Changing a minibinder against SecB

The target is the bacterial protein-export chaperone SecB: MAKKEDQANGVEGEVTSQGDAPEFGMMVHKQYIKDFSFENPNSPETLGGGQTQPKMEANINMQAISLDKEKNLYEVVMHVNVTSQRESKVLFHVELQYGLVASVQGAVPEEHHHPLLLIEGPKMAFPFVRQILANTIQAGGYPPLLLNPVNFEELYKKQYLSQQQEQAAGNA

The starting binder is: MSINLPYLLRFYYDENGNLGITISFPQPIDEEIKEVAREYARMAIKYSGAKKVYILDKDGIEELSQ

Structure prediction before any mutation:
């Protein structure tokens, strides 16, 4: 009984002035550690601290993999790498691939699925990723690192809209 | 990592054009999961321009706003 009769009778006028804006969403079905490694290559020497403050580098990337095109179902993978060094000696290195299975809800044009998934998915995953990393680093014998809040909108733009990865892939 | 249940993010614009977000959980959530949702809400307000975020479960609704 296609609610079309009601919508047809008041297609534009029925609810258009009542804030009947389009609604869309993302259903997150599962979250999980996809891959995880921690390396402590110069322990126990590096556990004693040092005279200089360690330098921390973190790299965060996101990708989406289609699981079922008809269901708009994707796996979103957040890749995080953290390396800590003191005077060119590695304290620890940790890599995390954190996965989400998500589907796009509502009438969203296909070209908008990718940014929705790769901005909002990682934003929701971030507190879990932060805690996993902090716990692991602490278990490695180092002060826990808490990642600062991330602007995933800007990270997405840097990673995908500047598109310099195509040039890098050409070098491989 | 204690979040093993599905949830739904919905995005809408209110009558003034402000972005709103709801996070819906199908069952009651504990304080740990509530804090995760609050962290998401804070990032959405700060970086995505969301004016308000609602966190909904079977027991109630919590609102965070700019």
């Amino acid at each position: 009984m296609a609610k079309k009769e009601d919508q047809a009778n008041g297609v534009e006028g029925e609810v258009t002035s009542q804030g009947d804006a389009p609604e869309f969403g993302m259903m997150v079905h599962k979250q999980y550690i996809k891959d995880f490694s921690f390396e402590n290559p110069n322990s126990p020497e590096t556990l004693g601290g040092g005279q200089t403050q360690p330098k921390m580098e973190a790299n965060i990337n996101m990708q989406a993999i289609s699981l079922d095109k008809e269901k708009n179902l994707y796996e979103v993978v957040m890749h995080v790498n953290v390396t800590s060094q003191r005077e060119s000696k590695v304290l620890f290195h940790v890599e995390l691939q954190y996965g989400l299975v998500a589907s796009v809800q509502g009438a969203v044009p296909e070209e908008h699925h990718h940014p929705l998934l790769l901005i909002e998915g990682p934003k929701m995953a971030f507190p879990f990723v932060r805690q996993i990393l902090a716990n692991t680093i602490q278990a490695g014998g180092y002060p826990p690192l808490l990642l600062n809040p991330v602007n995933f909108e800007e990270l997405y733009k840097k990673q995908y809209l500047s598109q310099q990865q195509e040039q890098a892939a050409g070098n491989a | 990592m204690s979040i093993n249940l599905p949830y739904l993010l919905r995005f809408y614009y209110d009558e003034n054009g402000n972005l709103g977000i709801t996070i819906s959980f199908p069952q009651p959530i504990d304080e740990e999961i509530k804090e995760v949702a609050r962290e998401y809400a804070r990032m959405a307000i700060k970086y995505s321009g969301a004016k308000k975020v609602y966190i909904l479960d079977k027991d109630g609704i919590e609102e965070l706003s700019q």

All structures and outcomes here are computed predictions, unconfirmed by experiment.

How would changing the binder's tyrosine 7 to valine and arginine 10 to tyrosine alter engagement? Tyr7 pairs backbones with target Val28 and rests against it and Met124, while Arg10 forms a salt bridge with target Glu23. Predicted engagement weakens greatly, with no reliable pose. Lost packing, lost charge pairing or both may be responsible.

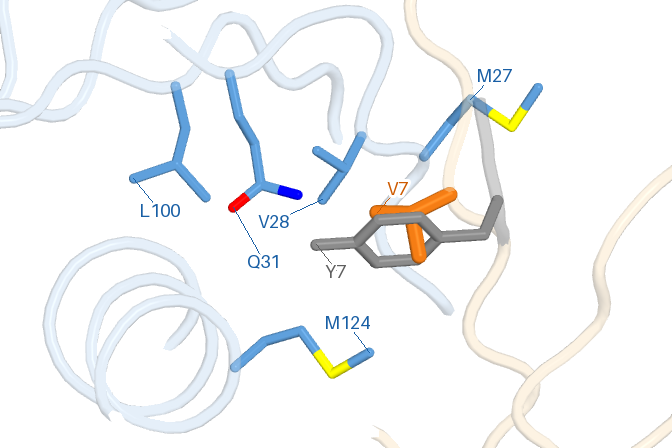
Tyrosine 7 to valine on the earlier pose, with the old side chain gray, the new orange, and target residues including Val28 and Met124 blue. Each close-up shows one of several predicted models, with close polar atoms joined by dashes; a bond that most other predictions lack is treated as absent in the text.

Does changing leucine 9 to histidine and tyrosine 12 to tryptophan hurt binding? On the binder's first strand, Leu9 pairs backbones with target Met26, and Tyr12 grazes target Pro22. Yes, predicted binding suffers badly, and the binder's placement becomes uncertain. Histidine may be too polar here, though the tryptophan could contribute.

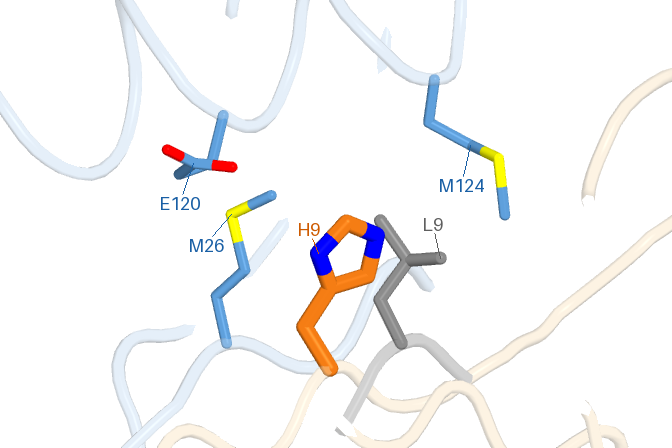
Leucine 9 to histidine, near target Met26, Glu120 and Met124.

What does changing leucine 9 to lysine and valine 36 to arginine do to affinity? Leu9 pairs with target Met26, and Val36, on the binder's helix, lies against target Pro127 and Phe128. Predicted affinity falls sharply, with no dependable pose. Both changes probably push charge into nonpolar surroundings.

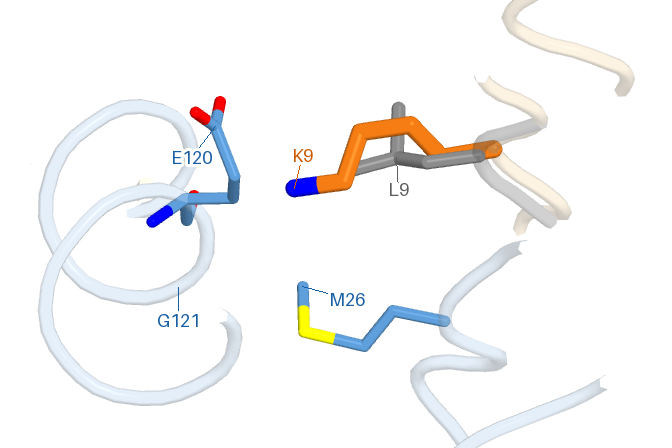
Leucine 9 to lysine on the earlier pose, near target Met26 and Glu120.

Is a design changing arginine 10 to asparagine and glutamate 39 to arginine worth synthesizing for tighter binding? Arg10 forms a salt bridge with target Glu23, and Glu39 forms one with target Arg130 while touching Pro127. No, it is predicted to bind far worse and cannot be placed reliably. Both charge pairs are removed, and the new arginine may repel Arg130.

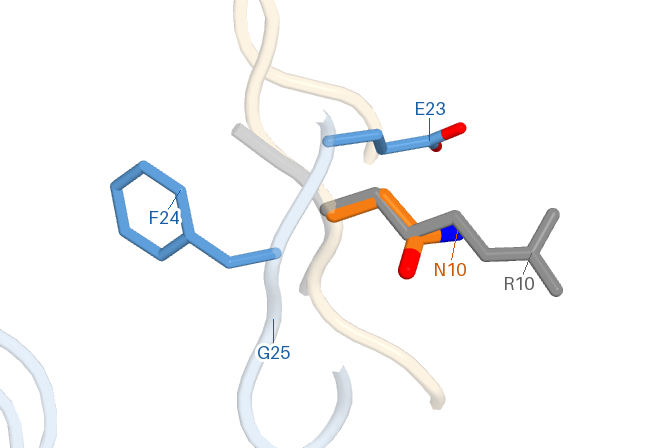
Arginine 10 to asparagine on the earlier pose, near target Glu23.

Should changing tyrosine 40 to lysine be a worry? This helix residue hydrogen-bonds to target Glu120 and lies against Lys123 and Met124. Yes, predicted binding worsens greatly, leaving no trustworthy pose. This lone change shows that Tyr40 matters, probably because its ring supplies packing that lysine cannot.

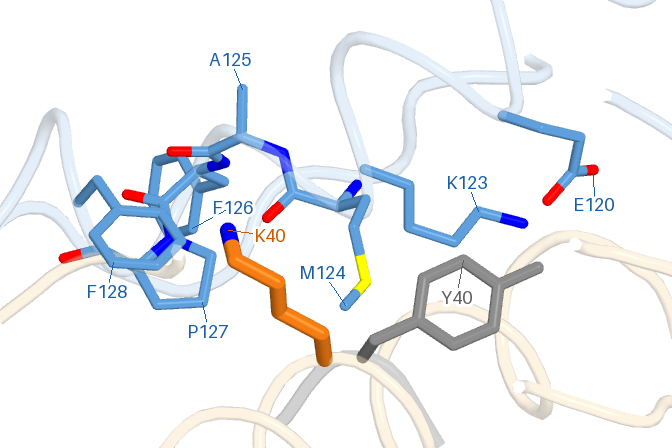
Tyrosine 40 to lysine on the earlier pose, near target Glu120, Lys123 and Met124.

True or false: changing leucine 8 to alanine and phenylalanine 11 to tyrosine costs binding? Leu8 touches target Met27, while Phe11 pairs backbones with target Phe24 and nestles among Phe24, Gly25, Leu116 and Glu120. True, much predicted binding is lost, and the pose is uncertain. Alanine may fall short of Met27, or the added hydroxyl may fit poorly.

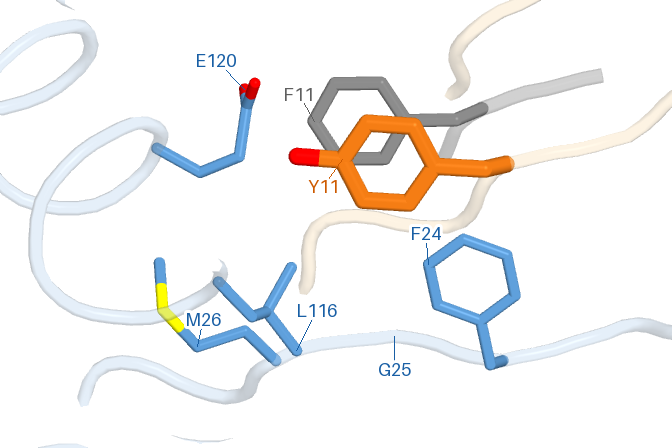
Phenylalanine 11 to tyrosine, near target Phe24, Leu116 and Glu120.

How would changing arginine 10 to tyrosine and isoleucine 33 to tryptophan alter engagement? Arg10 pairs with target Glu23, and the binder's Ile33 meets target Phe128. Modelled engagement weakens greatly, without a convincing pose. Tyrosine cannot keep the salt bridge, and tryptophan may crowd Phe128.

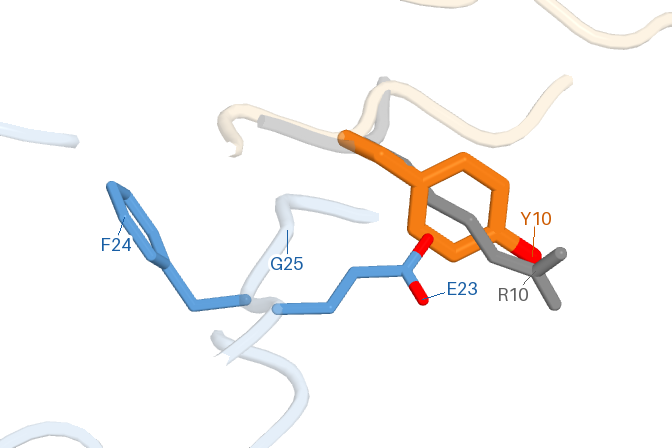
Arginine 10 to tyrosine on the earlier pose, near target Glu23.

Does changing tyrosine 7 to phenylalanine and serine 48 to alanine hurt binding? Tyr7 lies against target Val28 and Met124, and Ser48 hydrogen-bonds to target Lys123 and Glu153. Yes, predicted binding suffers heavily, and no reliable pose remains. Each change removes just a hydroxyl, suggesting that at least one of them matters.

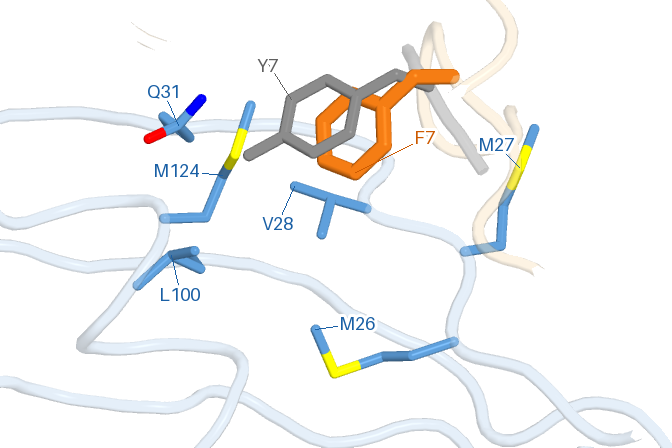
Tyrosine 7 to phenylalanine on the earlier pose, near target Val28 and Met124.

What does changing phenylalanine 11 to leucine and tyrosine 40 to glutamine do to affinity? The first ring sits by target Phe24 and Leu116, the second by Lys123 and Met124, and both reach Glu120. Predicted affinity drops steeply, with placement unresolved. Removing two aromatic rings probably leaves the interface underfilled.

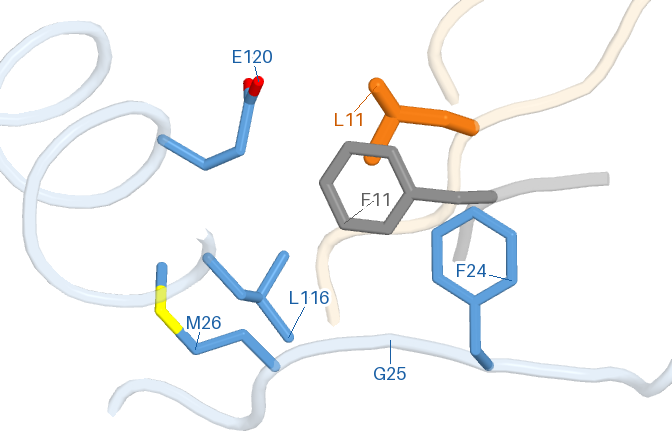
Phenylalanine 11 to leucine, near target Phe24 and Leu116.

Is a design changing phenylalanine 25 to isoleucine and tyrosine 40 to glutamate worth making? Phe25, on the second strand, brushes target Met124, which Tyr40 also contacts while bonding to Glu120. No, predicted binding is far worse, with no clear pose. Glutamate may repel Glu120, but every replacement of Tyr40 so far also removes its ring.

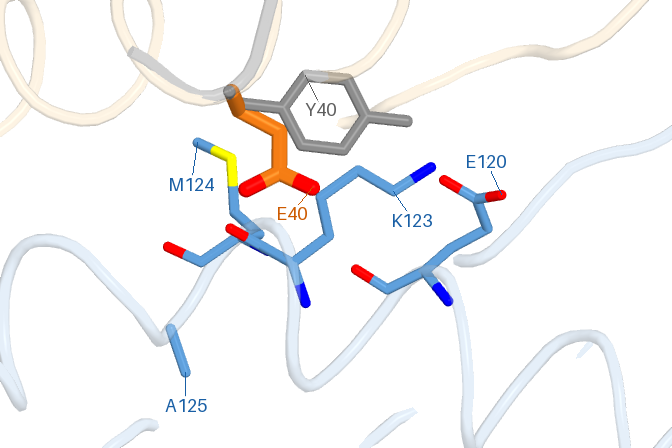
Tyrosine 40 to glutamate on the earlier pose, near target Glu120 and Lys123.

Is changing isoleucine 23 to aspartate cause for concern? This second-strand residue only skims target Met124. Yes, predicted binding worsens severely, and the pose is unreliable. So slight a contact does not explain this; a buried charge might disturb the binder's own fold.

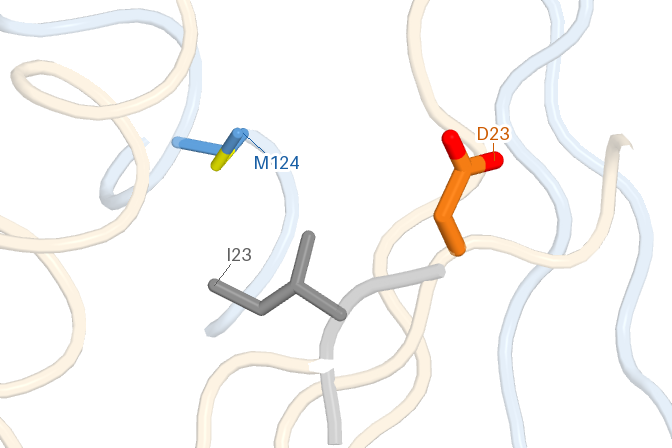
Isoleucine 23 to aspartate on the earlier pose, near target Met124.

True or false: changing tyrosine 13 to lysine and valine 36 to alanine costs binding? Tyr13 grazes target Gly19 and Ala21, while Val36 meets target Pro127 and Phe128. False, predicted binding improves, and this design replaces the start as the running best. Lys13 makes no lasting contact, Ala36 keeps both partners, and binder Ile3 gains packing against target Tyr98. Alanine may seat the helix more comfortably, though neither change is tested alone.

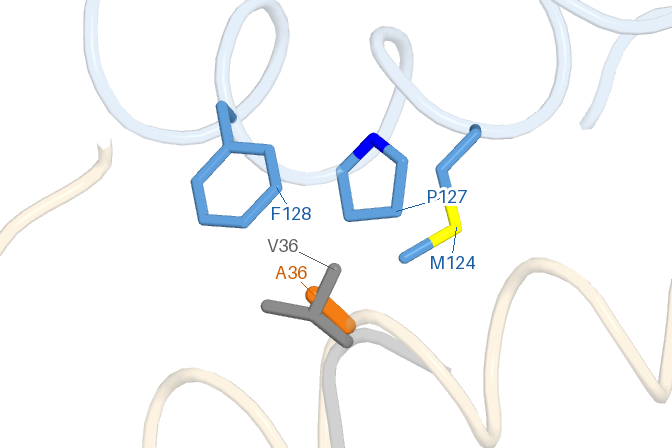
Valine 36 to alanine, near target Pro127 and Phe128.

How would changing tyrosine 7 to proline and leucine 9 to alanine alter engagement? These residues pair backbones with target Val28 and Met26, and Tyr7 also touches Met124. Predicted engagement falls far below the running best, with no credible pose. Proline lacks an amide hydrogen and probably disrupts the strand pairing, while both side chains shrink.

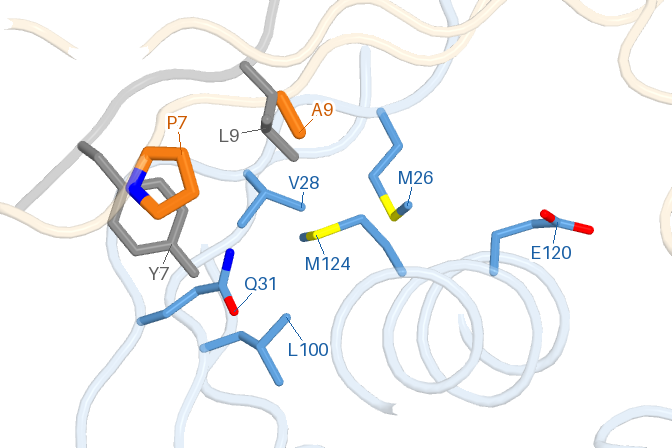
Tyrosine 7 to proline and leucine 9 to alanine, near target Met26, Val28 and Met124.

Does changing glutamate 39 to alanine and tyrosine 47 to alanine hurt binding? Glu39 touches target Pro127 and pairs with Arg130, while Tyr47 rests on target Asn151. Yes, predicted binding suffers. Ala39 keeps Pro127 but loses the salt bridge, and Ala47 merely brushes target Glu153. Either loss could explain the decline.

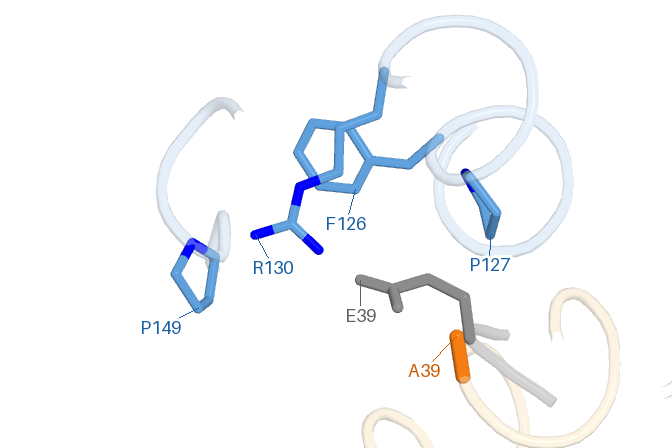
Glutamate 39 to alanine, near target Pro127 and Arg130.

What does changing glutamate 15 to lysine and alanine 44 to serine do to affinity? Glu15, in a loop, has no stable target contact, and Ala44, on the helix, just reaches target Lys123. Predicted affinity rises, and both changes join the running best. Ser44 hydrogen-bonds to Lys123, binder Tyr54 gains contact with target Val11, and Lys15 stays free. The new bond is a plausible cause, although the charge reversal may also help.

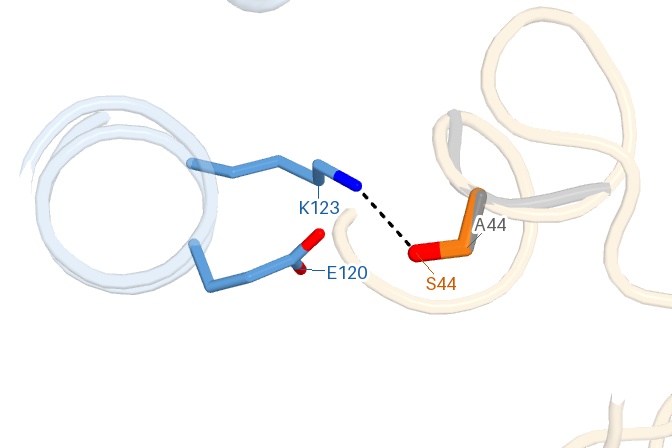
Alanine 44 to serine, with the old binder on the new pose, near target Glu120 and Lys123.

Is a design changing leucine 9 to lysine and alanine 36 to arginine worth synthesizing? Leu9 pairs with target Met26, and Ala36 sits against target Pro127 and Phe128. No, it is expected to bind far worse, and its placement is uncertain. Again, long charged side chains seem unsuited to one or both sites.

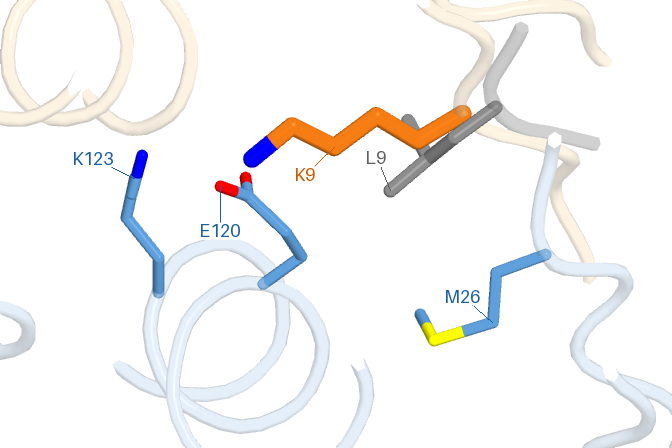
Leucine 9 to lysine on the earlier pose, near target Met26, Glu120 and Lys123.

Should changing phenylalanine 11 to tryptophan and tyrosine 47 to arginine be a worry? Phe11 contacts target Phe24, Gly25, Leu116 and Glu120, and Tyr47 touches target Asn151. No, predicted binding is about the same, so the running best stands. Trp11 keeps those contacts and adds target Met26, while Arg47 touches and hydrogen-bonds to Asn151. Binder Ile3 gains target Ile33 but loses its backbone pairing with Gln31, and Ser44 loses its bond to target Lys123. Gains and losses may cancel.

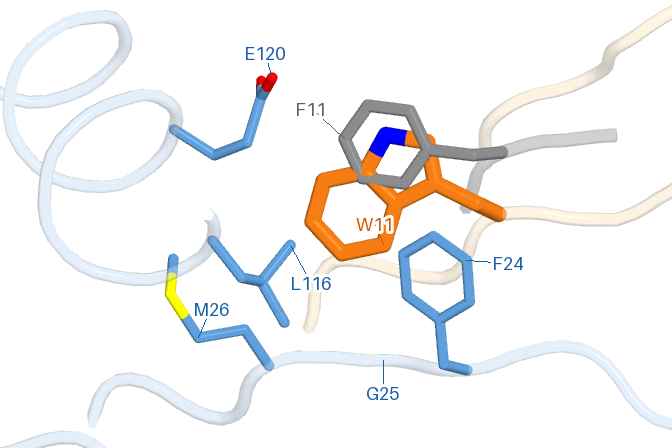
Phenylalanine 11 to tryptophan, near target Phe24, Met26 and Leu116.

True or false: changing leucine 5 to phenylalanine costs binding? Leu5, in the binder's opening loop, leans on target Phe128. False, predicted binding improves greatly, and the change is kept. Phe5 lies against target Gln31, Met124 and Phe128 and makes a backbone hydrogen bond to Gln31. Binder Met1 gains target Gln131 and Ile132, while Ile3 gains target Tyr32 but loses backbone pairing with Gln31. The larger ring probably fills space between the target's strand and helix.

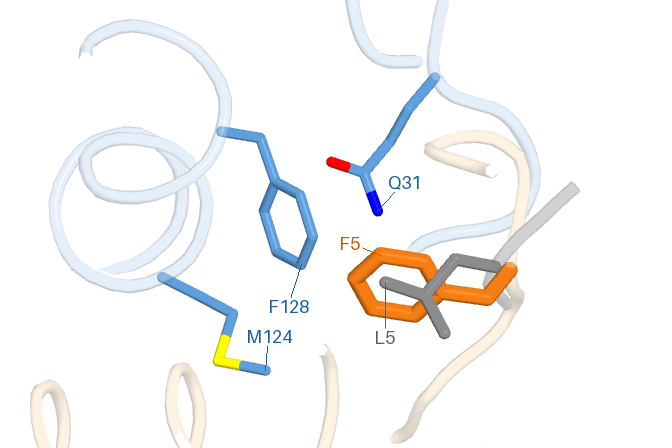
Leucine 5 to phenylalanine, near target Gln31, Met124 and Phe128.

The best design overall carries Phe5, Lys13, Lys15, Ala36 and Ser44, and is predicted to bind far better than the start: MSINFPYLLRFYKDKNGNLGITISFPQPIDEEIKEAAREYARMSIKYSGAKKVYILDKDGIEELSQ

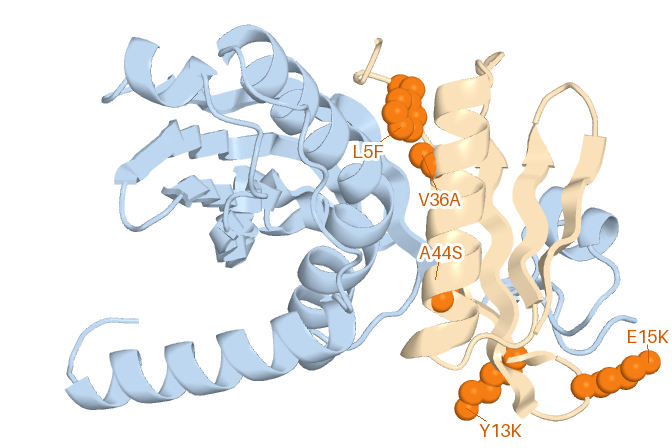
The final complex, with the target pale blue, the binder pale orange and the changed side chains as orange spheres.

Against SecB, the predictions favor a binder strand whose positions 7, 9 and 11 pair with target Val28, Met26 and Phe24, carrying tyrosine, leucine and phenylalanine, with tryptophan apparently tolerated at 11. Phenylalanine at binder position 5, reaching target Met124 and Phe128, is the one gain traced to a single change. Along the binder's helix they favor tyrosine at 40 and, judging from paired changes, a small nonpolar residue at 36, glutamate at 39 facing target Arg130, and serines at 44 and 48 facing target Lys123.

They disfavor aspartate at binder position 23 and losing the ring at 40. Paired changes also warn, less conclusively, against proline in the pairing strand, polar residues at 9, arginine at 36 and giving up Arg10.